The target is orotidine 5'-phosphate decarboxylase.

Target sequence: MFIDRLIESIQEKNNPTVVGLDPKIEYVPAFIKDKAFKEYGKNLKGASEAILSFNKMIIDSIYDEVPAVKPQLAYYEMYGIDGLIAFEETCKYAKGKGLIVIADGKRNDIGTTAEAYSKSFLGETEIDDGVKQKVFDVDALTVSPYLGIDGIKPFIQDCINFDKGIFVLVKTSNKSSGQLQDLVTEQCKSIYEVMAGYVHEWGKPLMGKYGYSSVGAVVGATYPNQAKLLRSIMKNAYILVPGYGAQGGTARDCANSFNRDGLGAIVNASRSVICAYKSETWKNEYTEEKFAEAARAEVLRMKEDLNAALGR

Starting minibinder: GREEERRRLQAQLAVAQTEGYGLADEVHQKMRRGDPDAEVDAVAARLEVVQRIVASLFAQIKRLD

Computed backbone of the complex, before any changes:
């Protein structure tokens, strides 16, 4: 099952992290941009090719240390068709290096529309006469649960059929998350508590051999006691934890999303890894040409920081 | 009869909900402030008891439908 593959990779690499491939063009070193623009022009294609080269060099430097990467669709879609090609090639390259790929698309619909989103990322698309093809074929997808079970069920069906996973938004880390998520229902539960209960139930058909489901959740680490509560409600969900580092999420805060077995969460870092060469920590040790080595150094620092917070 | 029992259960539900809303607010404020785990857990445990009472009252009222 997807969740077993994820856990086995985490254990093999002793690293519960995911690297977010959320590139902004200003993160990309000049020598990469200059080469891409010279070959393809200073346009959407050139920018997309620069991003693809950047991603490949990051992946080359980290694939043996992390279990997964998480490309965020928005940073590719903003370049149109050329950006989507870069997204597709990034996913293929990461898979070819043995990485688990989590598409961060936050897809949200119902019925046959949700089926179409699911076919695009997780399943396969019928062309004609029983001919079927995979499209992006990632390992997992982030999804929004706002529309309820009939918006989630089509993704779950593809998880069953194609050995895939989803991460359902339960409590996000952004400043305005409380406007809806913290509202208290007539049952005296917050909306995020109610949603956690649903994710727990939705995950039951997809239980793997380590006691975790391929139906996971997104839970921010901003409020440690919220993370602890949600961990207790969703005993079997794997929790994708955004915001390590740059938004104040410490390793100790992230540790609250783990179970006592040392499993149950994966911690995402994006800018702090892929733009590490510009960080206060690494800018004096790594030049722009060594940006990928800086990313590896930050991955190793993060691995040590998280493992220390987990007592290992 | 059935109408009297429904009114009685609804009154009990309103009392339990008032307590539940207060406890929920207290838990959320303690979580946001980062209060000690023991203090948060104590209020959360009281909230959980009230949530179970509220759920039971909703179920009893529904059975009268």
């Amino acid at each position: 099952m997807f969740i077993d593959r994820l856990i086995e990779s985490i254990q093999e690499k002793n690293n519960p992290t995911v690297v977010g491939l959320d590139p902004k063009i200003e993160y990309v070193p000049a020598f990469i941009k200059d080469k891409a623009f010279k070959e393809y022009g200073k346009n959407l294609k050139g920018a997309s090719e620069a991003i693809l080269s950047f991603n490949k060099m990051i992946i080359d430097s980290i694939y043996d240390e992390v279990p997964a990467v998480k490309p965020q669709l928005a940073y590719y879609e903003m370049y149109g068709i050329d950006g989507l090609i870069a997204f597709e090639e990034t996913c293929k390259y990461a898979k070819g290096k043995g990485l688990i790929v989590i598409a961060d698309g936050k897809r949200n619909d119902i019925g046959t529309t949700a089926e179409a989103y699911s076919k695009s990322f997780l399943g396969e698309t019928e062309i004609d006469d029983g001919v079927k093809q995979k499209v992006f074929d990632v390992d997992a997808l982030t999804v929004s649960p706002y529309l309820g079970i009939d918006g989630i069920k089509p993704f779950i069906q593809d998880c069953i059929n194609f050995d895939k996973g989803i991460f359902v938004l339960v409590k996000t880390s952004n400043k305005s998350s409380g406007q809806l998520q913290d509202l208290v229902t007539e049952q005296c539960k917050s909306i995020y508590e109610v949603m956690a209960g649903y994710v727990h139930e939705w995950g039951k058909p997809l239980m793997g051999k380590y006691g975790y489901s391929s139906v996971g959740a997104v839970v921010g680490a901003t409020y440690p006691n919220q993370a602890k509560l949600l961990r207790s409600i969703m005993k079997n969900a794997y929790i994708l934890v955004p915001g390590y580092g740059a938004q104040g999420g410490t390793a100790r805060d992230c540790a609250n999303s783990f179970n006592r077995d040392g499993l149950g969460a994966i911690v995402n870092a994006s800018r702090s890894v892929i733009c590490a060469y510009k960080s206060e920590t690494w800018k004096n040790e790594y030049t722009e040409e060594k940006f990928a080595e800086a990313a590896r150094a930050e991955v190793l620092r993060m691995k040590e920081d998280l493992n220390a917070a987990l007592g290992r | 009869g059935r109408e009297e029992e429904r009114r009685r259960l609804q009154a009990q539900l309103a009392v339990a909900q008032t307590e539940g809303y207060g406890l929920a607010d207290e838990v959320h404020q303690k979580m946001r402030r980062g209060d000690p785990d023991a203090e948060v857990d104590a209020v959360a445990a009281r909230l959980e008891v009230v949530q179970r009472i509220v759920a039971s009252l909703f179920a009893q009222i529904k059975r009268l439908d």

Every structure here, and every verdict on whether binding rose, fell or held, was computed rather than measured.

## Variant 1: His28Tyr

His28Tyr, placed in the starting design, left predicted binding about where it was. On the binder's first helix, histidine had only grazed the target's Asp182, Val184, Ser190, Tyr192 and Glu193. Tyrosine settled against Asp182, and the binder's Met31 and Asp41 picked up contacts, but to no clear benefit. The starting design remained the incumbent.

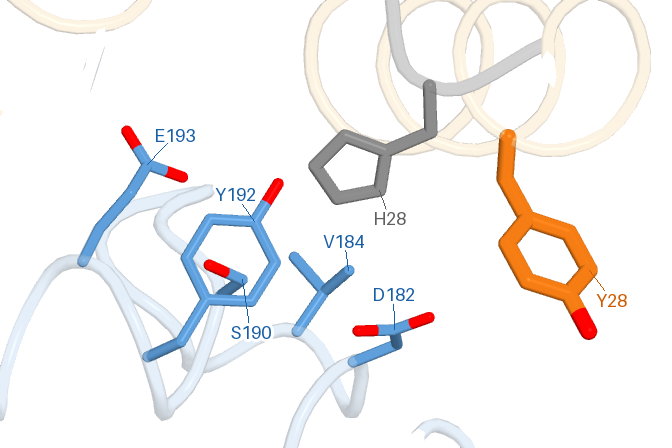
His28Tyr near Asp182, Ser190 and Tyr192, with the old side chain gray, the new one orange and target residues blue. These views use one predicted model apiece and draw its polar contacts as dashes; some don't hold up in repeat predictions, and the text doesn't count them.

## Variant 2: Gln51Tyr

For Gln51Tyr, expected binding was far weaker than the incumbent's. Glutamine, on the second helix, had lain against the target's Cys188 and Lys189 and hydrogen-bonded to the Cys188 backbone. The variant could not be placed reliably, perhaps because a rigid ring cannot follow that loop as a flexible chain does.

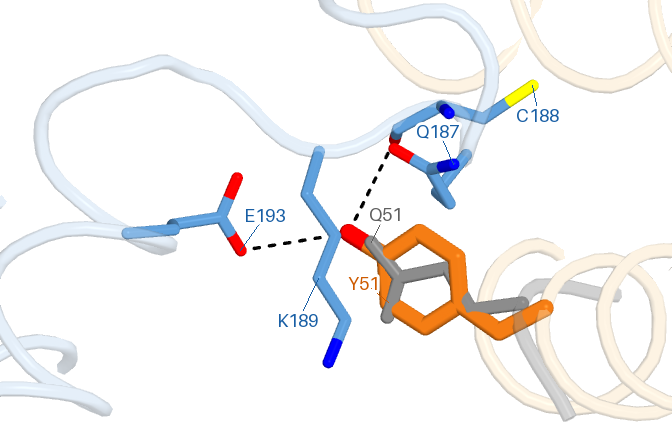
Gln51Tyr with the target's Cys188, Lys189 and Glu193.

## Variant 3: Met31Ile + Val40Leu

The prediction for Met31Ile + Val40Leu was that binding went up. On the first helix, Ile31 rested against the target's Tyr223 and Gln226, where methionine had met Asn225 and Gln226. On the second, Leu40 kept valine's contact with the target's Asn225, which also gained a hydrogen bond from the backbone of the binder's Asp35. The hydrophobic pair may have fitted more snugly, though neither swap was tested alone. This became the incumbent.

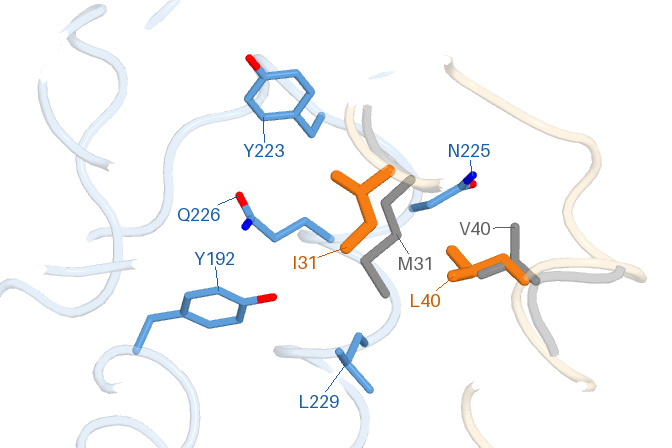
Met31Ile + Val40Leu with the target's Tyr223, Asn225 and Gln226.

## Variant 4: Gln17Trp + Tyr21Thr + Ile31Leu

Adding Gln17Trp + Tyr21Thr + Ile31Leu shifted predicted binding sharply downward. The swaps removed a glutamine that hydrogen-bonded to the target's Glu186 backbone, a ring covering its Val184, Glu186 and Cys188, and the isoleucine against its Tyr223 and Gln226. With no trustworthy model of the complex, the blame could not be divided.

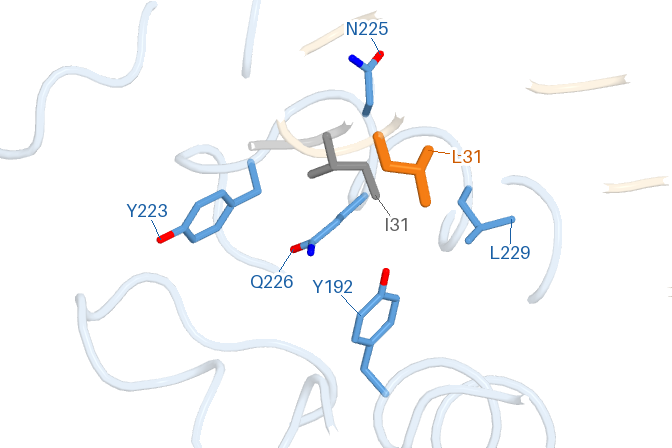
Ile31Leu with the target's Tyr223, Asn225 and Gln226.

## Variant 5: Gln17His + Gly20Leu + Ile31Leu

With Gln17His + Gly20Leu + Ile31Leu, binding was expected to be much weaker than the incumbent's. These first-helix swaps again replaced the binder's Gln17 and Ile31, and added bulk where glycine had just brushed the target's Cys188. The binder's placement was too uncertain to reveal new contacts.

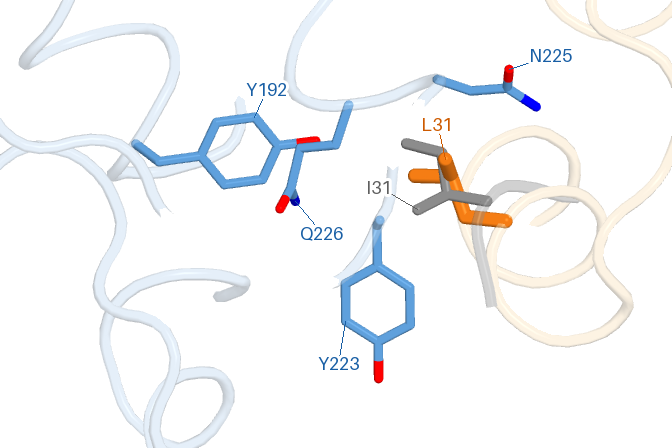
Ile31Leu, laid onto the earlier design's pose, with the target's Tyr223 and Gln226.

## Variant 6: Gly20Leu

The computed call for Gly20Leu alone was a steep drop, again without a dependable binding position. This swap was therefore enough to account for the previous result. Glycine made little contact, but its lack of a side chain probably let the helix sit close to the target's Cys188.

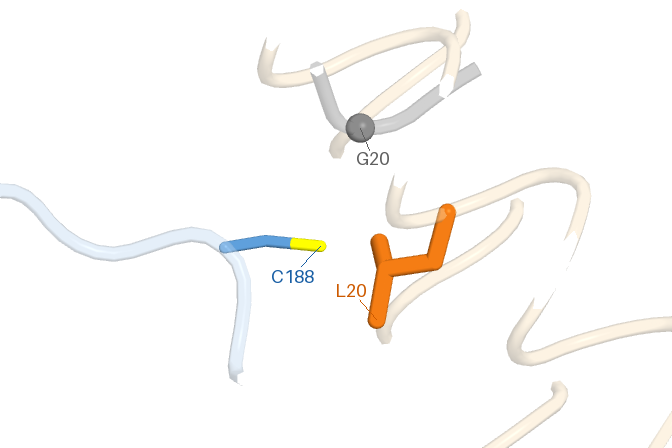
Gly20Leu beside the target's Cys188.

## Variant 7: Phe58Asn

Phe58Asn, introduced into the incumbent, lowered predicted binding greatly. The second-helix ring had leaned on the target's Glu186 and Gln187, whereas asparagine scarcely reached Gln187. The binder also lost contacts from Gln17 and Asp35. Even polar residues offer carbon surface to pack against, and a small amide apparently could not cover it.

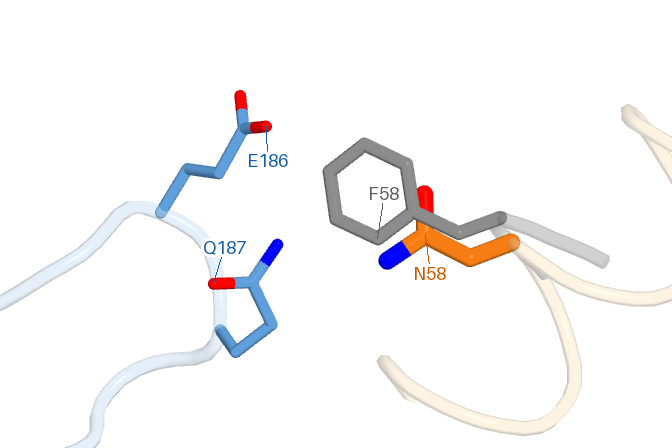
Phe58Asn with the target's Glu186 and Gln187.

## Variant 8: Asp37Glu + Gln51Lys

For Asp37Glu + Gln51Lys, expected binding was on par with the incumbent's. Glu37, early in the second helix, preserved the salt bridge to the target's Lys228. Lys51 stayed against the target's Cys188 and Lys189, trading the backbone hydrogen bond for a salt bridge to Glu193. Hydrogen bonds also appeared at the binder's His28 and Asp41, while Asp35 lost its own. Gains and losses may have canceled, and the incumbent stayed.

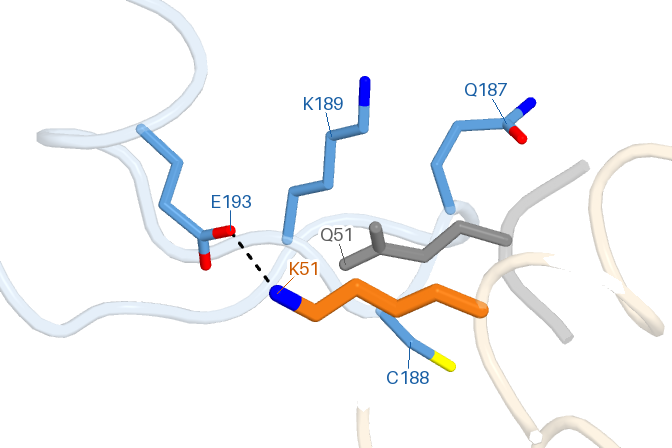
Gln51Lys with the target's Cys188, Lys189 and Glu193.

## Variant 9: Arg32Val + Asp37Gln + Gln51Asp

The forecast for Arg32Val + Asp37Gln + Gln51Asp was that binding went down. Val32, on the first helix, lost arginine's hydrogen bond to the target's Tyr223, and Gln37 touched the target's Lys228 without a salt bridge. Asp51 paired with the target's Lys189 but let go of Cys188, and the binder's Val54 left the target's Gln187. The new charge pair seemingly could not repay those losses.

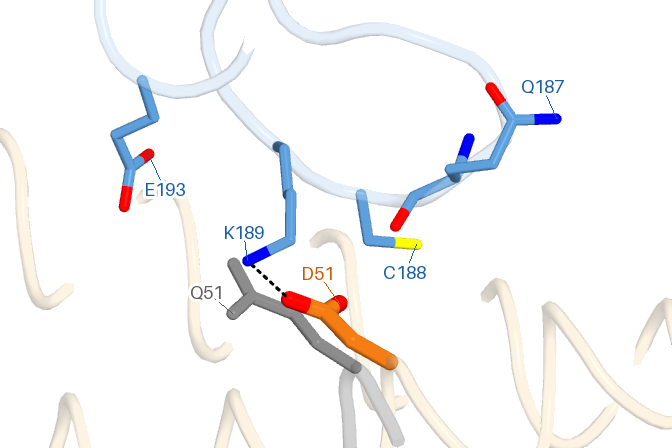
Gln51Asp with the target's Gln187, Cys188 and Lys189.

## Variant 10: Tyr21His + Asp37Asn

Tyr21His + Asp37Asn left modelled binding essentially unchanged and was not kept. His21 held the target's Val184 and exchanged contact with Glu186 and Cys188 for a hydrogen bond to the Thr185 backbone. Asn37 gave up the salt bridge to the target's Lys228, while the binder's His28 engaged the target's Tyr192. That bridge looked dispensable, or at least replaceable.

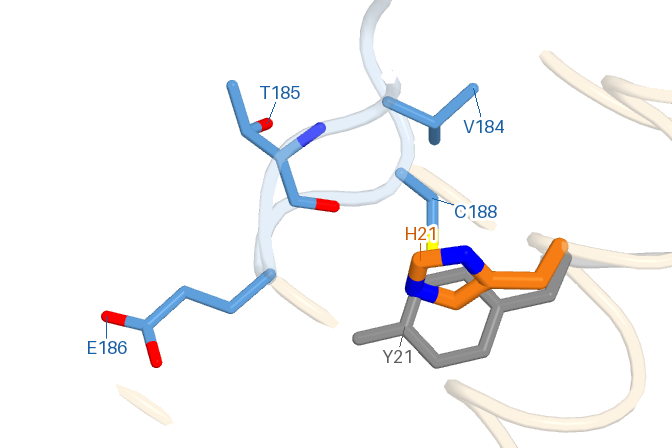
Tyr21His with the target's Val184, Thr185, Glu186 and Cys188.

## Variant 11: His28Gln

For His28Gln, expected binding was stronger than the incumbent's. Histidine had rested against the target's Asp182, whereas glutamine lay against its Tyr192 and hydrogen-bonded to it. A flexible amide may find polar partners here more easily than the histidine or tyrosine rings did. The swap was carried forward.

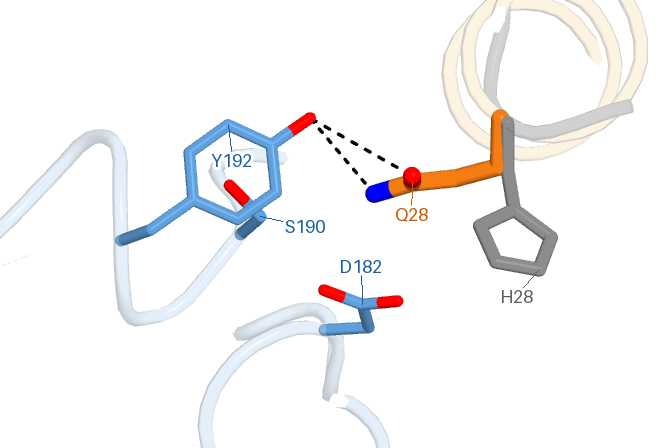
His28Gln with the target's Asp182, Ser190 and Tyr192.

## Variant 12: Gln51Ala

The prediction for Gln51Ala was a large fall in binding. Alanine lost the hydrogen bond and packing at the target's Cys188 and only skimmed Gln187 and Lys189. Since tyrosine had also fared badly, this position seemed to need both reach and flexibility.

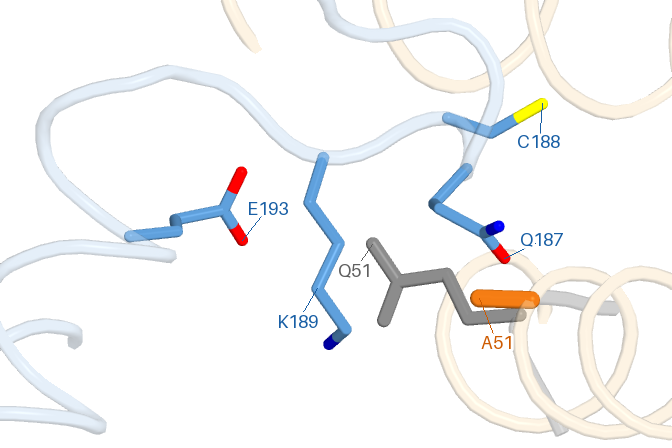
Gln51Ala with the target's Gln187, Cys188 and Lys189.

## Variant 13: Phe58Tyr

Phe58Tyr, placed in the incumbent, shifted predicted binding unfavorably. The ring still lay against the target's Glu186 and Gln187, and it added a hydrogen bond to Glu186. The contacts did not explain the decline, though a hydroxyl can cost more to pull out of water than its new bond returns.

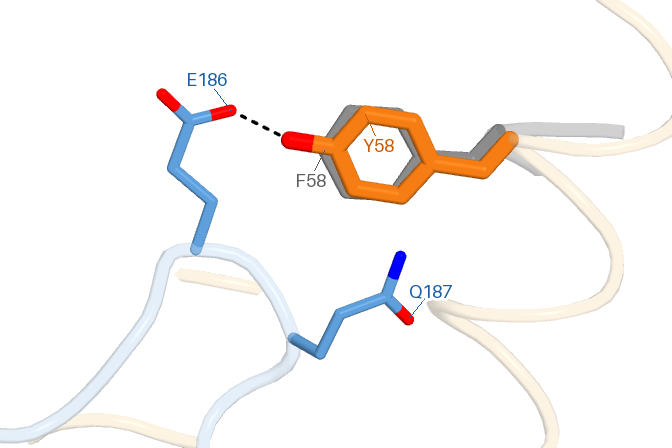
Phe58Tyr with the target's Glu186 and Gln187.

## Variant 14: Gln51Asp + Phe58Leu

With Gln51Asp + Phe58Leu, expected binding fell far below the incumbent's, and no reliable arrangement emerged. Both swaps shrank second-helix side chains that had held the target's loop from Glu186 to Lys189. Each position had already proved sensitive, so either could have been responsible.

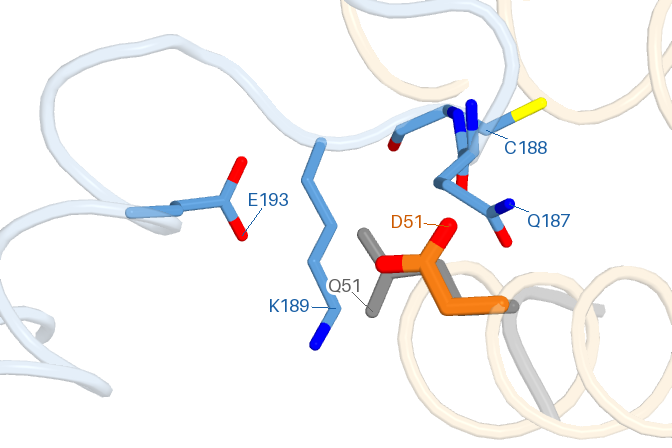
Gln51Asp, laid onto the earlier design's pose, with the target's Cys188, Lys189 and Glu193.

## Variant 15: Asp37Val

The computed call for Asp37Val was flat. Valine replaced the salt bridge to the target's Lys228 with simple packing, and the binder's Gln28 gained contact with the target's Asp182, including a backbone hydrogen bond. A charge at position 37 again appeared optional. The incumbent was retained.

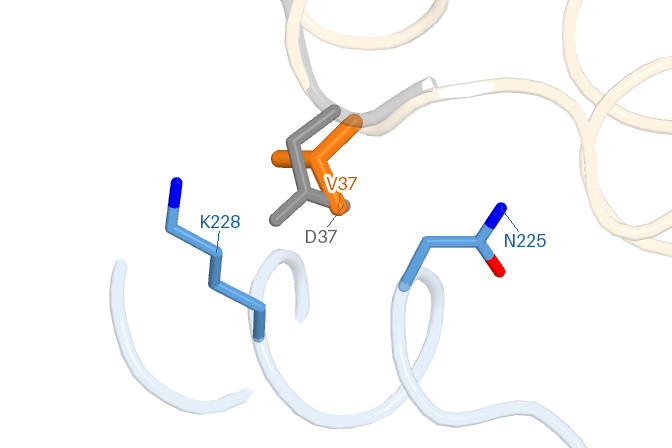
Asp37Val with the target's Asn225 and Lys228.

## Variant 16: Ala24Ile + Asp37Glu + Gln51Arg

Ala24Ile + Asp37Glu + Gln51Arg shifted predicted binding favorably. On the first helix, Ile24 extended alanine's contact with the target's Val184 to Lys189 and Ser190. Glu37 kept the bridge to the target's Lys228. Arg51 combined what glutamine and lysine had offered separately: it hydrogen-bonded to the target's Cys188 backbone, lay along Cys188 and Lys189, and formed a salt bridge with Glu193.

Elsewhere, the binder's Gln28 moved from the target's Tyr192 to the Asp182 backbone, its Arg32 settled against Tyr223, and its Val54 lost Gln187. Fuller packing and arginine's double role were plausible causes, but no swap was isolated. All three entered the incumbent.

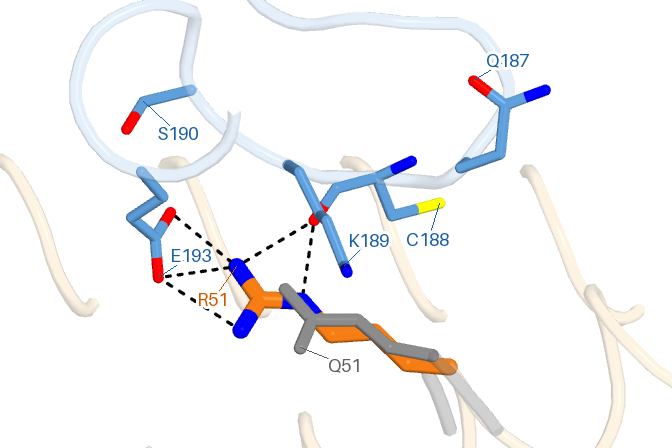
Gln51Arg with the target's Cys188, Lys189 and Glu193.

## Variant 17: Gln17Asp + Ile24Leu + Glu37Phe

For Gln17Asp + Ile24Leu + Glu37Phe, expected binding was far weaker than the incumbent's, with no credible placement. Asp17 put a shorter, negative side chain where glutamine had bonded to the target's Glu186 backbone, possibly inviting repulsion. Leu24 reshaped the side chain facing the target's Val184, and Phe37 removed the partner for its Lys228. Their separate effects remained unknown.

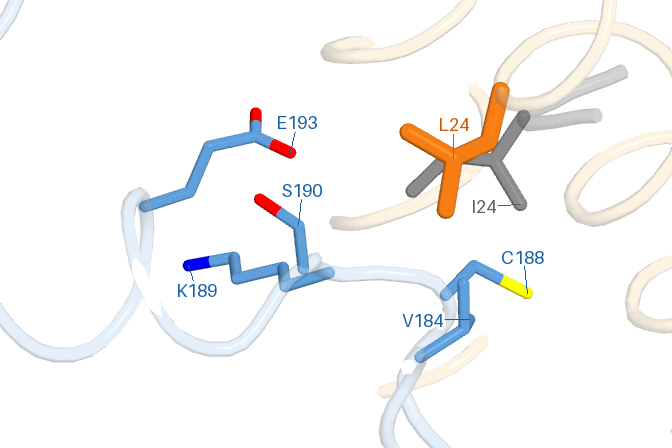
Ile24Leu with the target's Val184, Lys189 and Ser190.

## What the predictions favor

The best design was variant 16, carrying Ala24Ile + His28Gln + Met31Ile + Asp37Glu + Val40Leu + Gln51Arg. Its interface was modelled with confidence, and its predicted binding was far stronger than the starting design's.

Final sequence: GREEERRRLQAQLAVAQTEGYGLIDEVQQKIRRGDPEAELDAVAARLEVVRRIVASLFAQIKRLD

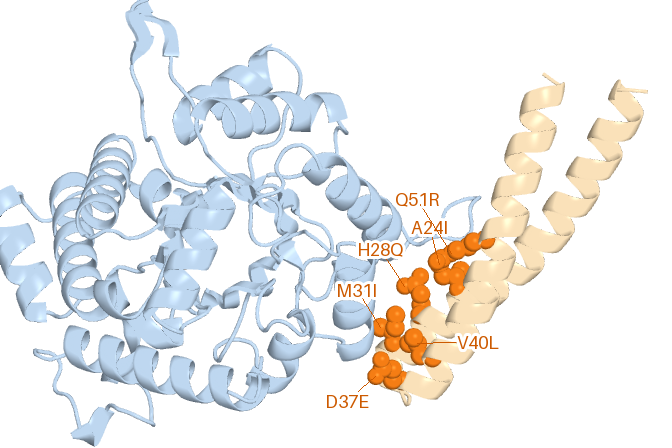
The final complex, with the target pale blue, the binder pale orange and side chains that differ from the start as orange spheres.

Along the target's loop from Val184 to Ser190, the predictions favored glycine at binder position 20, phenylalanine at 58, and a long, flexible hydrogen-bond donor at 51. Arginine there also reached the target's Glu193. Ile24 and a ring at 21 covered the target's Val184. Gln17 bonded to the target's Glu186 backbone, though it was never swapped alone.

Beyond that loop, the predictions favored glutamine at binder position 28, near the target's Asp182 and Tyr192, and the hydrophobic pair Ile31 and Leu40 against its Tyr223, Asn225 and Gln226. The binder's Arg32 ended up bridging to the target's Asp182, while position 37 tolerated acidic, amide and small hydrophobic side chains.

The changes to avoid, by these predictions, were bulk at binder position 20, a short or aromatic residue at 51, and shrinking the ring at 58 or giving it a hydroxyl.